Biochemist: The target is the transcription elongation factor GreA from an unclassified Chloroflexota bacterium, possibly just one domain: MTAELDELTRVKRPEVVARIKTAREHGDLKENAEYHAAREEQSFLEGRVQALEDRIRRAVVADETATGRVLIGSTVKVETGGDEVTYTIVGSAEANPAAGRLSSASPVGAALLGALPGAEVEVRTPRGPVRYRVLAVD

The starting binder is a nanobody, numbered sequentially rather than by an antibody scheme: QVQLVESGGGLVQAGGSLRLSCAASRSISGISLMGWYRQAPGKQRELVADILYYGDTDYADSVKGRFTIARDNAKNTAYLQMNSLKPEDTAVYYCNAKLYRGGLISLWGQGTQVTVSS

Co-folded model of the target and the binder:
Amino acid sequence: MTAELDELTRVKRPEVVARIKTAREHGDLKENAEYHAAREEQSFLEGRVQALEDRIRRAVVADETATGRVLIGSTVKVETGGDEVTYTIVGSAEANPAAGRLSSASPVGAALLGALPGAEVEVRTPRGPVRYRVLAVD
Amino acid sequence: QVQLVESGGGLVQAGGSLRLSCAASRSISGISLMGWYRQAPGKQRELVADILYYGDTDYADSVKGRFTIARDNAKNTAYLQMNSLKPEDTAVYYCNAKLYRGGLISLWGQGTQVTVSS
Repeated sequence: MTAELDELTRVKRPEVVARIKTAREHGDLKENAEYHAAREEQSFLEGRVQALEDRIRRAVVADETATGRVLIGSTVKVETGGDEVTYTIVGSAEANPAAGRLSSASPVGAALLGALPGAEVEVRTPRGPVRYRVLAVD
Repeated sequence: QVQLVESGGGLVQAGGSLRLSCAASRSISGISLMGWYRQAPGKQRELVADILYYGDTDYADSVKGRFTIARDNAKNTAYLQMNSLKPEDTAVYYCNAKLYRGGLISLWGQGTQVTVSS
């Protein structure tokens, strides 16, 4: 993940979310110019995040051809707790853990990045460590 | 409903130029990314160029130095200047625009044919 992507997700995203929250406290959202400007900047931010993630994925694929490693965009089959589970690694804006779409920045997503089939990774959760064994990478 | 309207395609001889345009049919705020993809017969659709709202660009290696993307944010319009065209540039070119509305939304144009004859 590039330094710009880190800044966008760790610094700028929280700032724009806070700006939206503050603007909402001013009242009528339909007539609130500050609210609408903040929402528009959120769209630019999230689009930039997605574009950078896509560019990184394309660069990594070009650099690591035929490695079979987990990348952003990969569909990964894992074994955990005796169950097989399939995840797709995505950018933060597209994350939906209930649908199996994990952010590359989440604890599980980050642990899976770069893994090969056969690898085991361990993720600390509030309920304790959970192990995942990579079965397949698509 | 917002539509992307493409123009500028056509038939041109190798070495020639074309300029593609893509405009949103209505004013819409927050379009973060605009760009073109192309698909040649028997090939997968590939990115040609894209441009973010504030001007940051990305190009496919095969078109760098020959194609230039620009956008006019006031008109929600993107332009692709294609110079030094080659027969391998022959494809259907699709306009794409992205914006965020609780999730990322992708809009596609209908496509415009570009044919480069030798």

What does the site look like?

Structural biologist: It is mainly helical. The target's Phe44, Gly47 and Ala51 form a nonpolar strip, surrounded by Glu40, Glu41, Ser43, Arg48, Gln50, Asp54, Arg55 and Arg58. Every structure and binding effect we discuss is inferred by computation, not observed.

Biochemist: What does p.Leu52Val/p.Tyr53Met do in the nanobody's CDR2?

Structural biologist: Predicted affinity falls. The substitutions shorten one side chain and remove an aromatic ring, but neither this design nor the start has a reliable placement on GreA, so contacts cannot explain why.

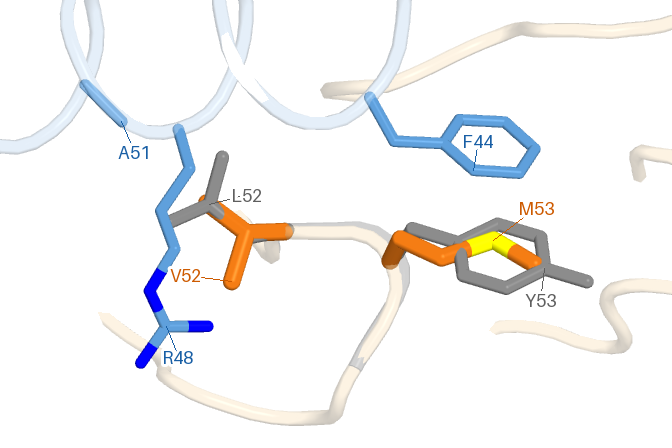
Overlay of p.Leu52Val/p.Tyr53Met near target Phe44, Arg48 and Ala51, with old side chains gray, new ones orange and target residues blue. Here and below, any dashes link polar atoms that lie close in one sampled model; the discussion ignores those that don't recur across predictions.

Biochemist: And p.Asp58Tyr/p.Leu104Val, in CDR2 and CDR3?

Structural biologist: Predicted affinity is about the same. Losing a negative charge and trimming a leucine leaves the binding mode unresolved, and the starting sequence remains the parent.

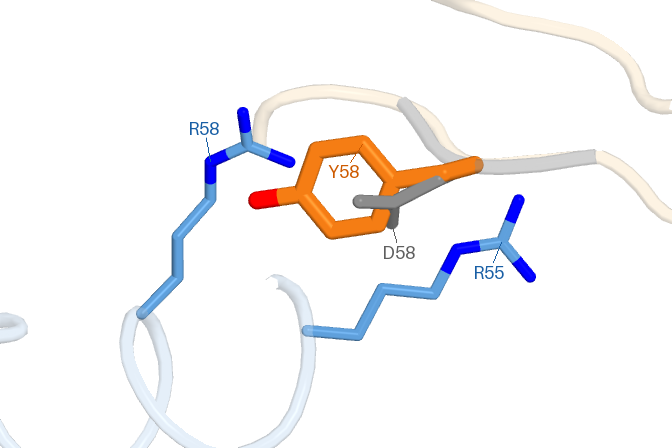
Overlay of p.Asp58Tyr near target Arg55 and Arg58.

Biochemist: What about p.Ser32Trp/p.Tyr53Thr, in CDR1 and CDR2?

Structural biologist: That design is a poorer predicted binder. One loop gains a bulky ring and the other loses one, but without a trustworthy complex I can't blame either.

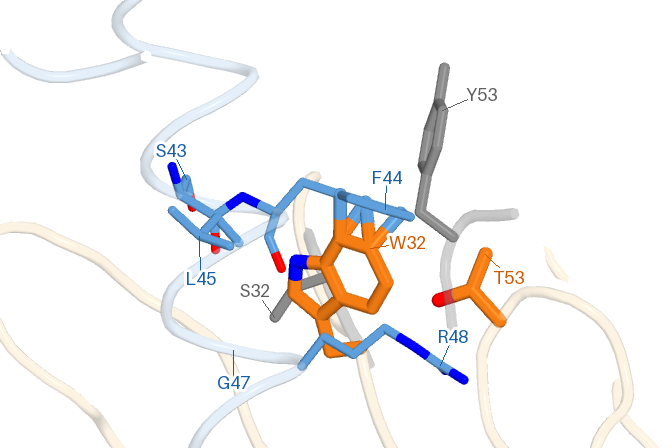
Close-up of p.Ser32Trp/p.Tyr53Thr with target Ser43, Phe44, Gly47 and Arg48.

Biochemist: How does p.Leu33Gly/p.Asp50Thr fare in those same loops?

Structural biologist: It is predicted to be harmful. Glycine removes a side chain and loosens the backbone, while threonine removes a charge. The placement is still too uncertain to say which matters.

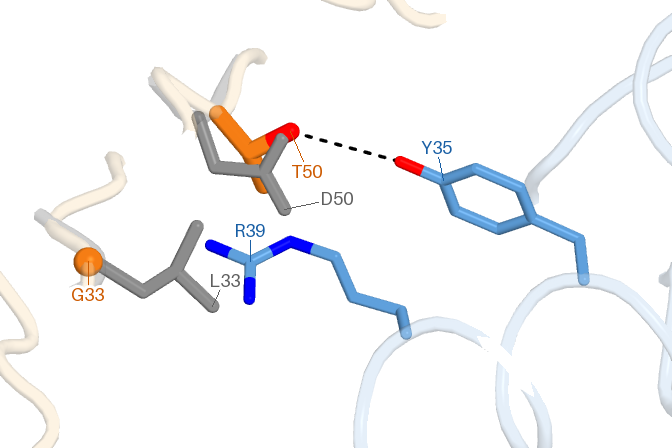
Overlay of p.Leu33Gly/p.Asp50Thr near target Tyr35 and Arg39.

Biochemist: Suppose CDR1 and CDR2 carry p.Ile31Met/p.Asp50Ile instead.

Structural biologist: Predicted affinity hardly moves. The model does now settle on the site, with Met31 grazing the target's Phe44 and Ile50 resting on its Ala51. Those nonpolar contacts bring no clear gain, so the parent sequence stays.

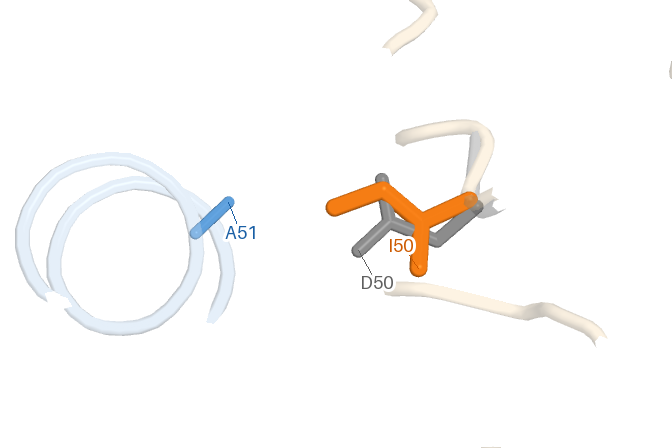
Overlay of p.Asp50Ile near target Ala51.

Biochemist: What happens with p.Leu33Val alone, in CDR1?

Structural biologist: Predicted affinity rises, and this becomes the parent sequence. Where the leucine version has no settled position, Val33 sits against the target's Gly47. Glycine leaves the helix surface exposed, and I infer that compact valine fits it more closely than the longer leucine.

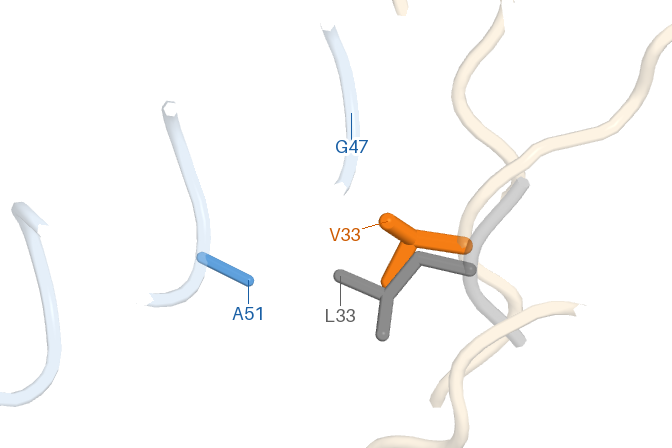
Close-up of p.Leu33Val with target Gly47 and Ala51.

Biochemist: On that background, what does p.Ser29Arg/p.Leu52Tyr do?

Structural biologist: Predicted affinity is higher, and both are carried forward. In CDR1, Ser29 only brushes the target's Glu40, whereas Arg29 lies against it and forms a salt bridge. In CDR2, Leu52 contacts the target's Arg48, while the broader Tyr52 also covers its Phe44. Either could supply the gain.

Their neighbors adjust too. Val33 moves from the target's Gly47 to its Ala51, and Ser32 settles onto that glycine, trading a hydrogen bond to the target backbone at Ser43 for one at Arg48. The binder's Gly30 loses its backbone bond to GreA's Glu40.

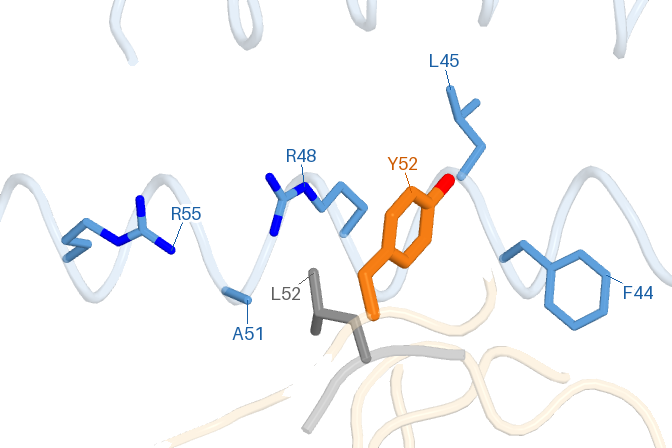
Close-up of p.Leu52Tyr with target Phe44, Arg48 and Ala51.

Biochemist: How about p.Tyr54Phe/p.Tyr100Thr, in CDR2 and CDR3?

Structural biologist: Predicted affinity falls sharply, and the complex becomes uncertain. In the parent sequence, Tyr54 leans on the target's Glu41 and Phe44 and hydrogen-bonds to that glutamate. Tyr100 spreads over the target's Gln42, Ser43 and Glu46, its backbone bonding to the serine. Phenylalanine lacks the hydroxyl and threonine lacks the ring, so either loss could be responsible.

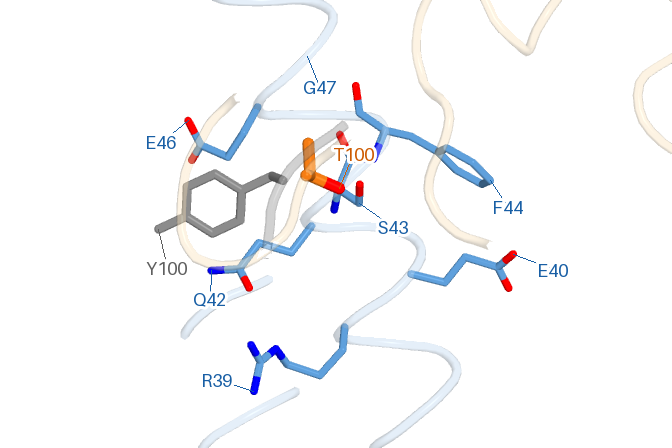
Overlay of p.Tyr100Thr near target Gln42, Ser43 and Glu46.

Biochemist: And p.Val33Ala/p.Tyr52Met?

Structural biologist: This is a much poorer predicted binder, with no dependable placement. Alanine may be too short to replace Val33 against the target's Ala51, and flexible methionine lacks the flat face that Tyr52 offers to its Phe44 and Arg48. I can't separate the two effects.

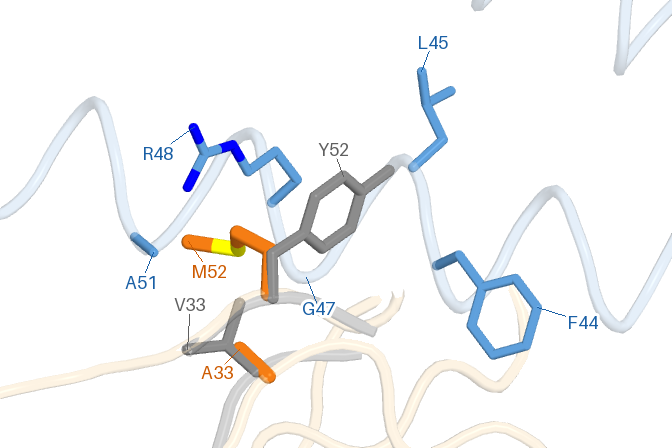
Overlay of p.Val33Ala/p.Tyr52Met near target Phe44, Arg48 and Ala51.

Biochemist: What comes of p.Gly30Arg/p.Tyr54Trp, in CDR1 and CDR2?

Structural biologist: Predicted affinity is far lower, and the nanobody shifts. Gly30 bonds through its backbone to the target's Ser43, whereas Arg30 pairs with its Glu41 and touches its Phe44. Trp54 keeps that phenylalanine and reaches the target's Arg48, but gives up the tyrosine's bond to the glutamate.

In the new position, Asp50 and Tyr52 reach the target's Arg58, and the tyrosine also meets its Arg55. However, Ser32 loses its hold on the target's Phe44 and Gly47. The new salt bridges apparently don't make up for that close fit.

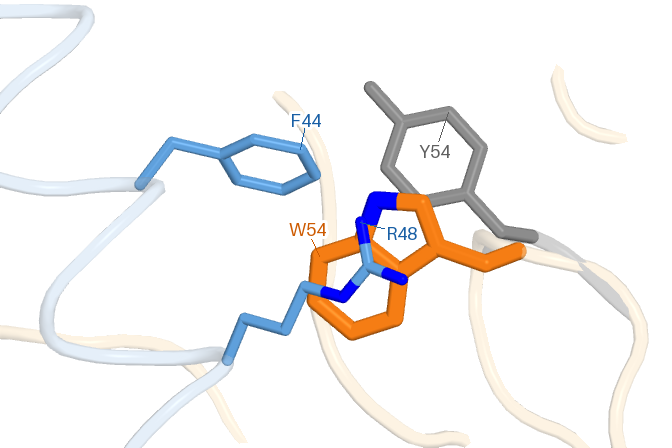
Overlay of p.Tyr54Trp near target Phe44 and Arg48.

Biochemist: What does p.Leu104Val do by itself in CDR3?

Structural biologist: It is predicted to be very harmful. Leu104 lies against the target's Glu46 and Gln50, and with valine the whole placement becomes doubtful. The shorter side chain probably cannot reach them. The same substitution seems harmless alongside p.Asp58Tyr earlier, but that parent sequence has no defined interface to lose.

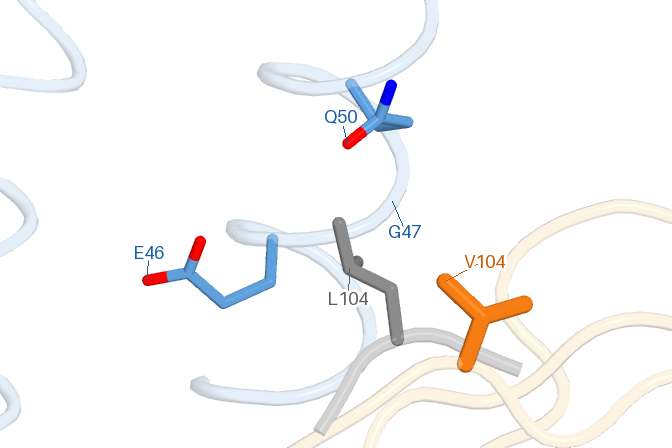
Close-up of p.Leu104Val with target Glu46, Gly47 and Gln50.

Biochemist: What about p.Gly30Ser/p.Tyr100Leu, in CDR1 and CDR3?

Structural biologist: Predicted affinity drops steeply, leaving no credible complex. Both original residues use their backbones to bond to the target's Ser43. Serine may restrict a conformation that glycine allows, or leucine may cover less helix than the tyrosine ring.

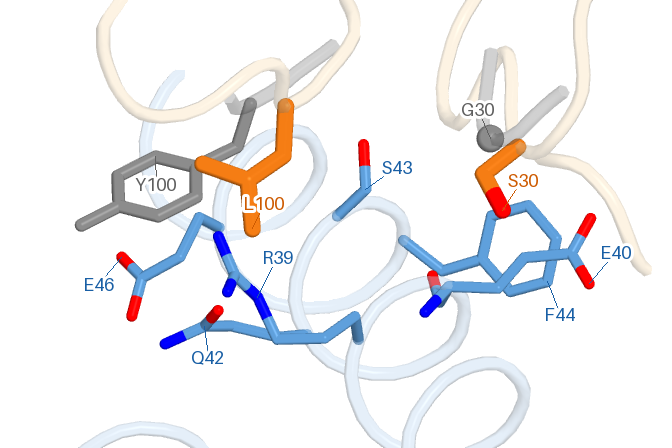
Overlay of p.Gly30Ser/p.Tyr100Leu near target Glu40, Gln42, Ser43 and Glu46.

Biochemist: And p.Tyr52Trp/p.Asp56Gln, both in CDR2?

Structural biologist: The pair is predicted to be helpful and joins the parent sequence. Trp52 keeps the tyrosine's contacts with the target's Phe44 and Arg48 and adds a hydrogen bond to the phenylalanine's backbone, presumably through its ring NH. Asp56 has a salt bridge to that arginine but sits near the target's Glu4, another negative charge. Neutral Gln56 touches both only lightly. Relieved repulsion, the new bond or both may outweigh the lost salt bridge.

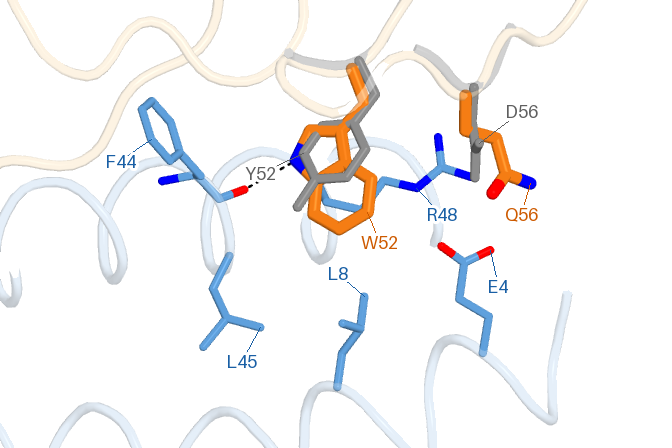
Close-up of p.Tyr52Trp/p.Asp56Gln with target Glu4, Phe44 and Arg48.

Biochemist: How does p.Lys98Tyr fare in CDR3?

Structural biologist: Predicted affinity is much lower. Lys98 rests on the target's Gln50 and Ala51. Tyr98 keeps both, adds its Gly47 and Asp54, and hydrogen-bonds to the aspartate. Elsewhere, Val33 and Asp50 gain contact with the target's Arg48, and framework Tyr37 with its Arg58. But Tyr54 lets go of the target's Glu41, hydrogen bond included. That may be the cost, though the contacts don't fully explain so large a fall.

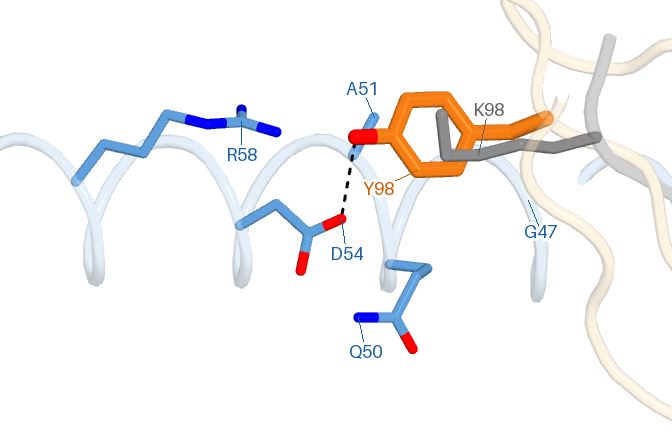
Close-up of p.Lys98Tyr with target Gly47, Gln50, Ala51 and Asp54.

Biochemist: What about p.Ile31Tyr/p.Tyr100Asn, in CDR1 and CDR3?

Structural biologist: This design is a far poorer predicted binder and has no secure placement. Ile31 only skims the target's Phe44, and a ring there might crowd the loop. Asparagine also removes Tyr100's broad contact with the helix. Every design replacing that tyrosine fares badly, although each carries a second substitution.

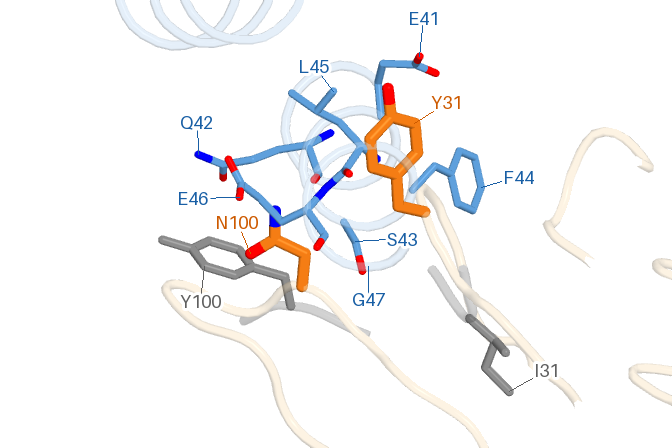
Overlay of p.Ile31Tyr/p.Tyr100Asn near target Gln42, Ser43, Phe44 and Glu46.

Biochemist: And p.Ile31Leu/p.Lys98Tyr?

Structural biologist: Predicted affinity rises, and both are kept. Tyr98 again adds the target's Gly47 to the lysine's contacts and bonds to its Asp54, but now Tyr54 keeps hold of the target's Glu41. Ser32 regains its bond to the target backbone at Ser43, and Asp58 gains a salt bridge to GreA's Arg58.

Since p.Lys98Tyr alone is predicted to be very harmful, Leu31 makes the difference in this background. Yet it grazes the target's Phe44 just as isoleucine does, so I suspect an indirect effect on how CDR1 sits.

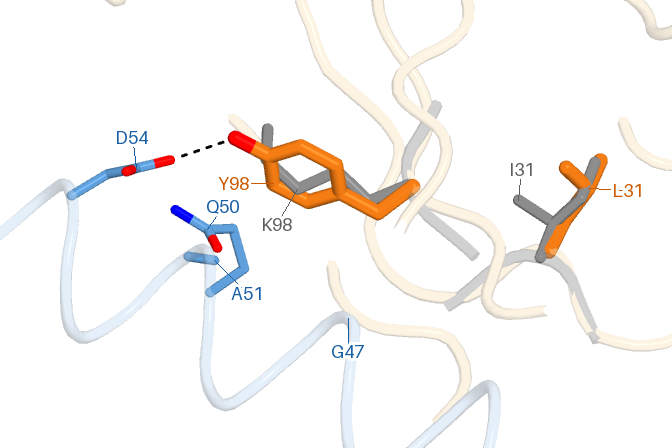
Overlay of p.Ile31Leu/p.Lys98Tyr near target Gly47, Gln50, Ala51 and Asp54.

Biochemist: Which design is best overall?

Structural biologist: That one, carrying p.Ser29Arg/p.Ile31Leu/p.Leu33Val/p.Leu52Trp/p.Asp56Gln/p.Lys98Tyr. Its predicted affinity is far higher than the start's, and its interface is confidently modelled: QVQLVESGGGLVQAGGSLRLSCAASRSIRGLSVMGWYRQAPGKQRELVADIWYYGQTDYADSVKGRFTIARDNAKNTAYLQMNSLKPEDTAVYYCNAYLYRGGLISLWGQGTQVTVSS

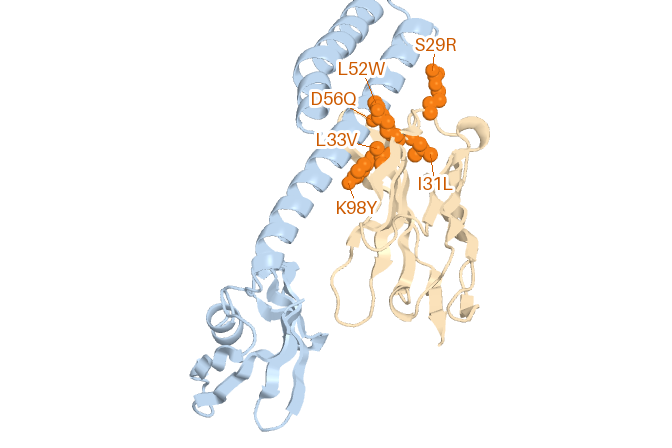
The whole final complex, with the target pale blue, the binder pale orange and side chains that differ from the start as orange spheres.

Biochemist: So what does this target want from a binder?

Structural biologist: The predictions favor small residues against the helix and aromatic ones around them. Ser32 nestles on the target's Gly47 and bonds to its backbone, Val33 covers its Ala51, and Gly30 bonds to its Ser43. Trp52, Tyr53 and Tyr54 surround the target's Phe44, with the last also bonding to its Glu41. In CDR3, they favor Tyr100 across the target's Gln42, Ser43 and Glu46, leucine's reach at 104 toward its Gln50, and Tyr98 by its Asp54 when paired with Leu31.

At the edges, the best model matches charges: Arg29 meets the target's Glu40, and Asp58 its Arg55 and Arg58. Neutral Gln56 bonds to the target's Arg48 without repelling its Glu4.

The predictions disfavor shortening Leu104 and introducing Tyr98 while Ile31 remains. On weaker evidence from paired substitutions, they also disfavor enlarging Gly30 or Ser32, shrinking Val33, dropping the ring at 52, and replacing Tyr53, Tyr54 or Tyr100.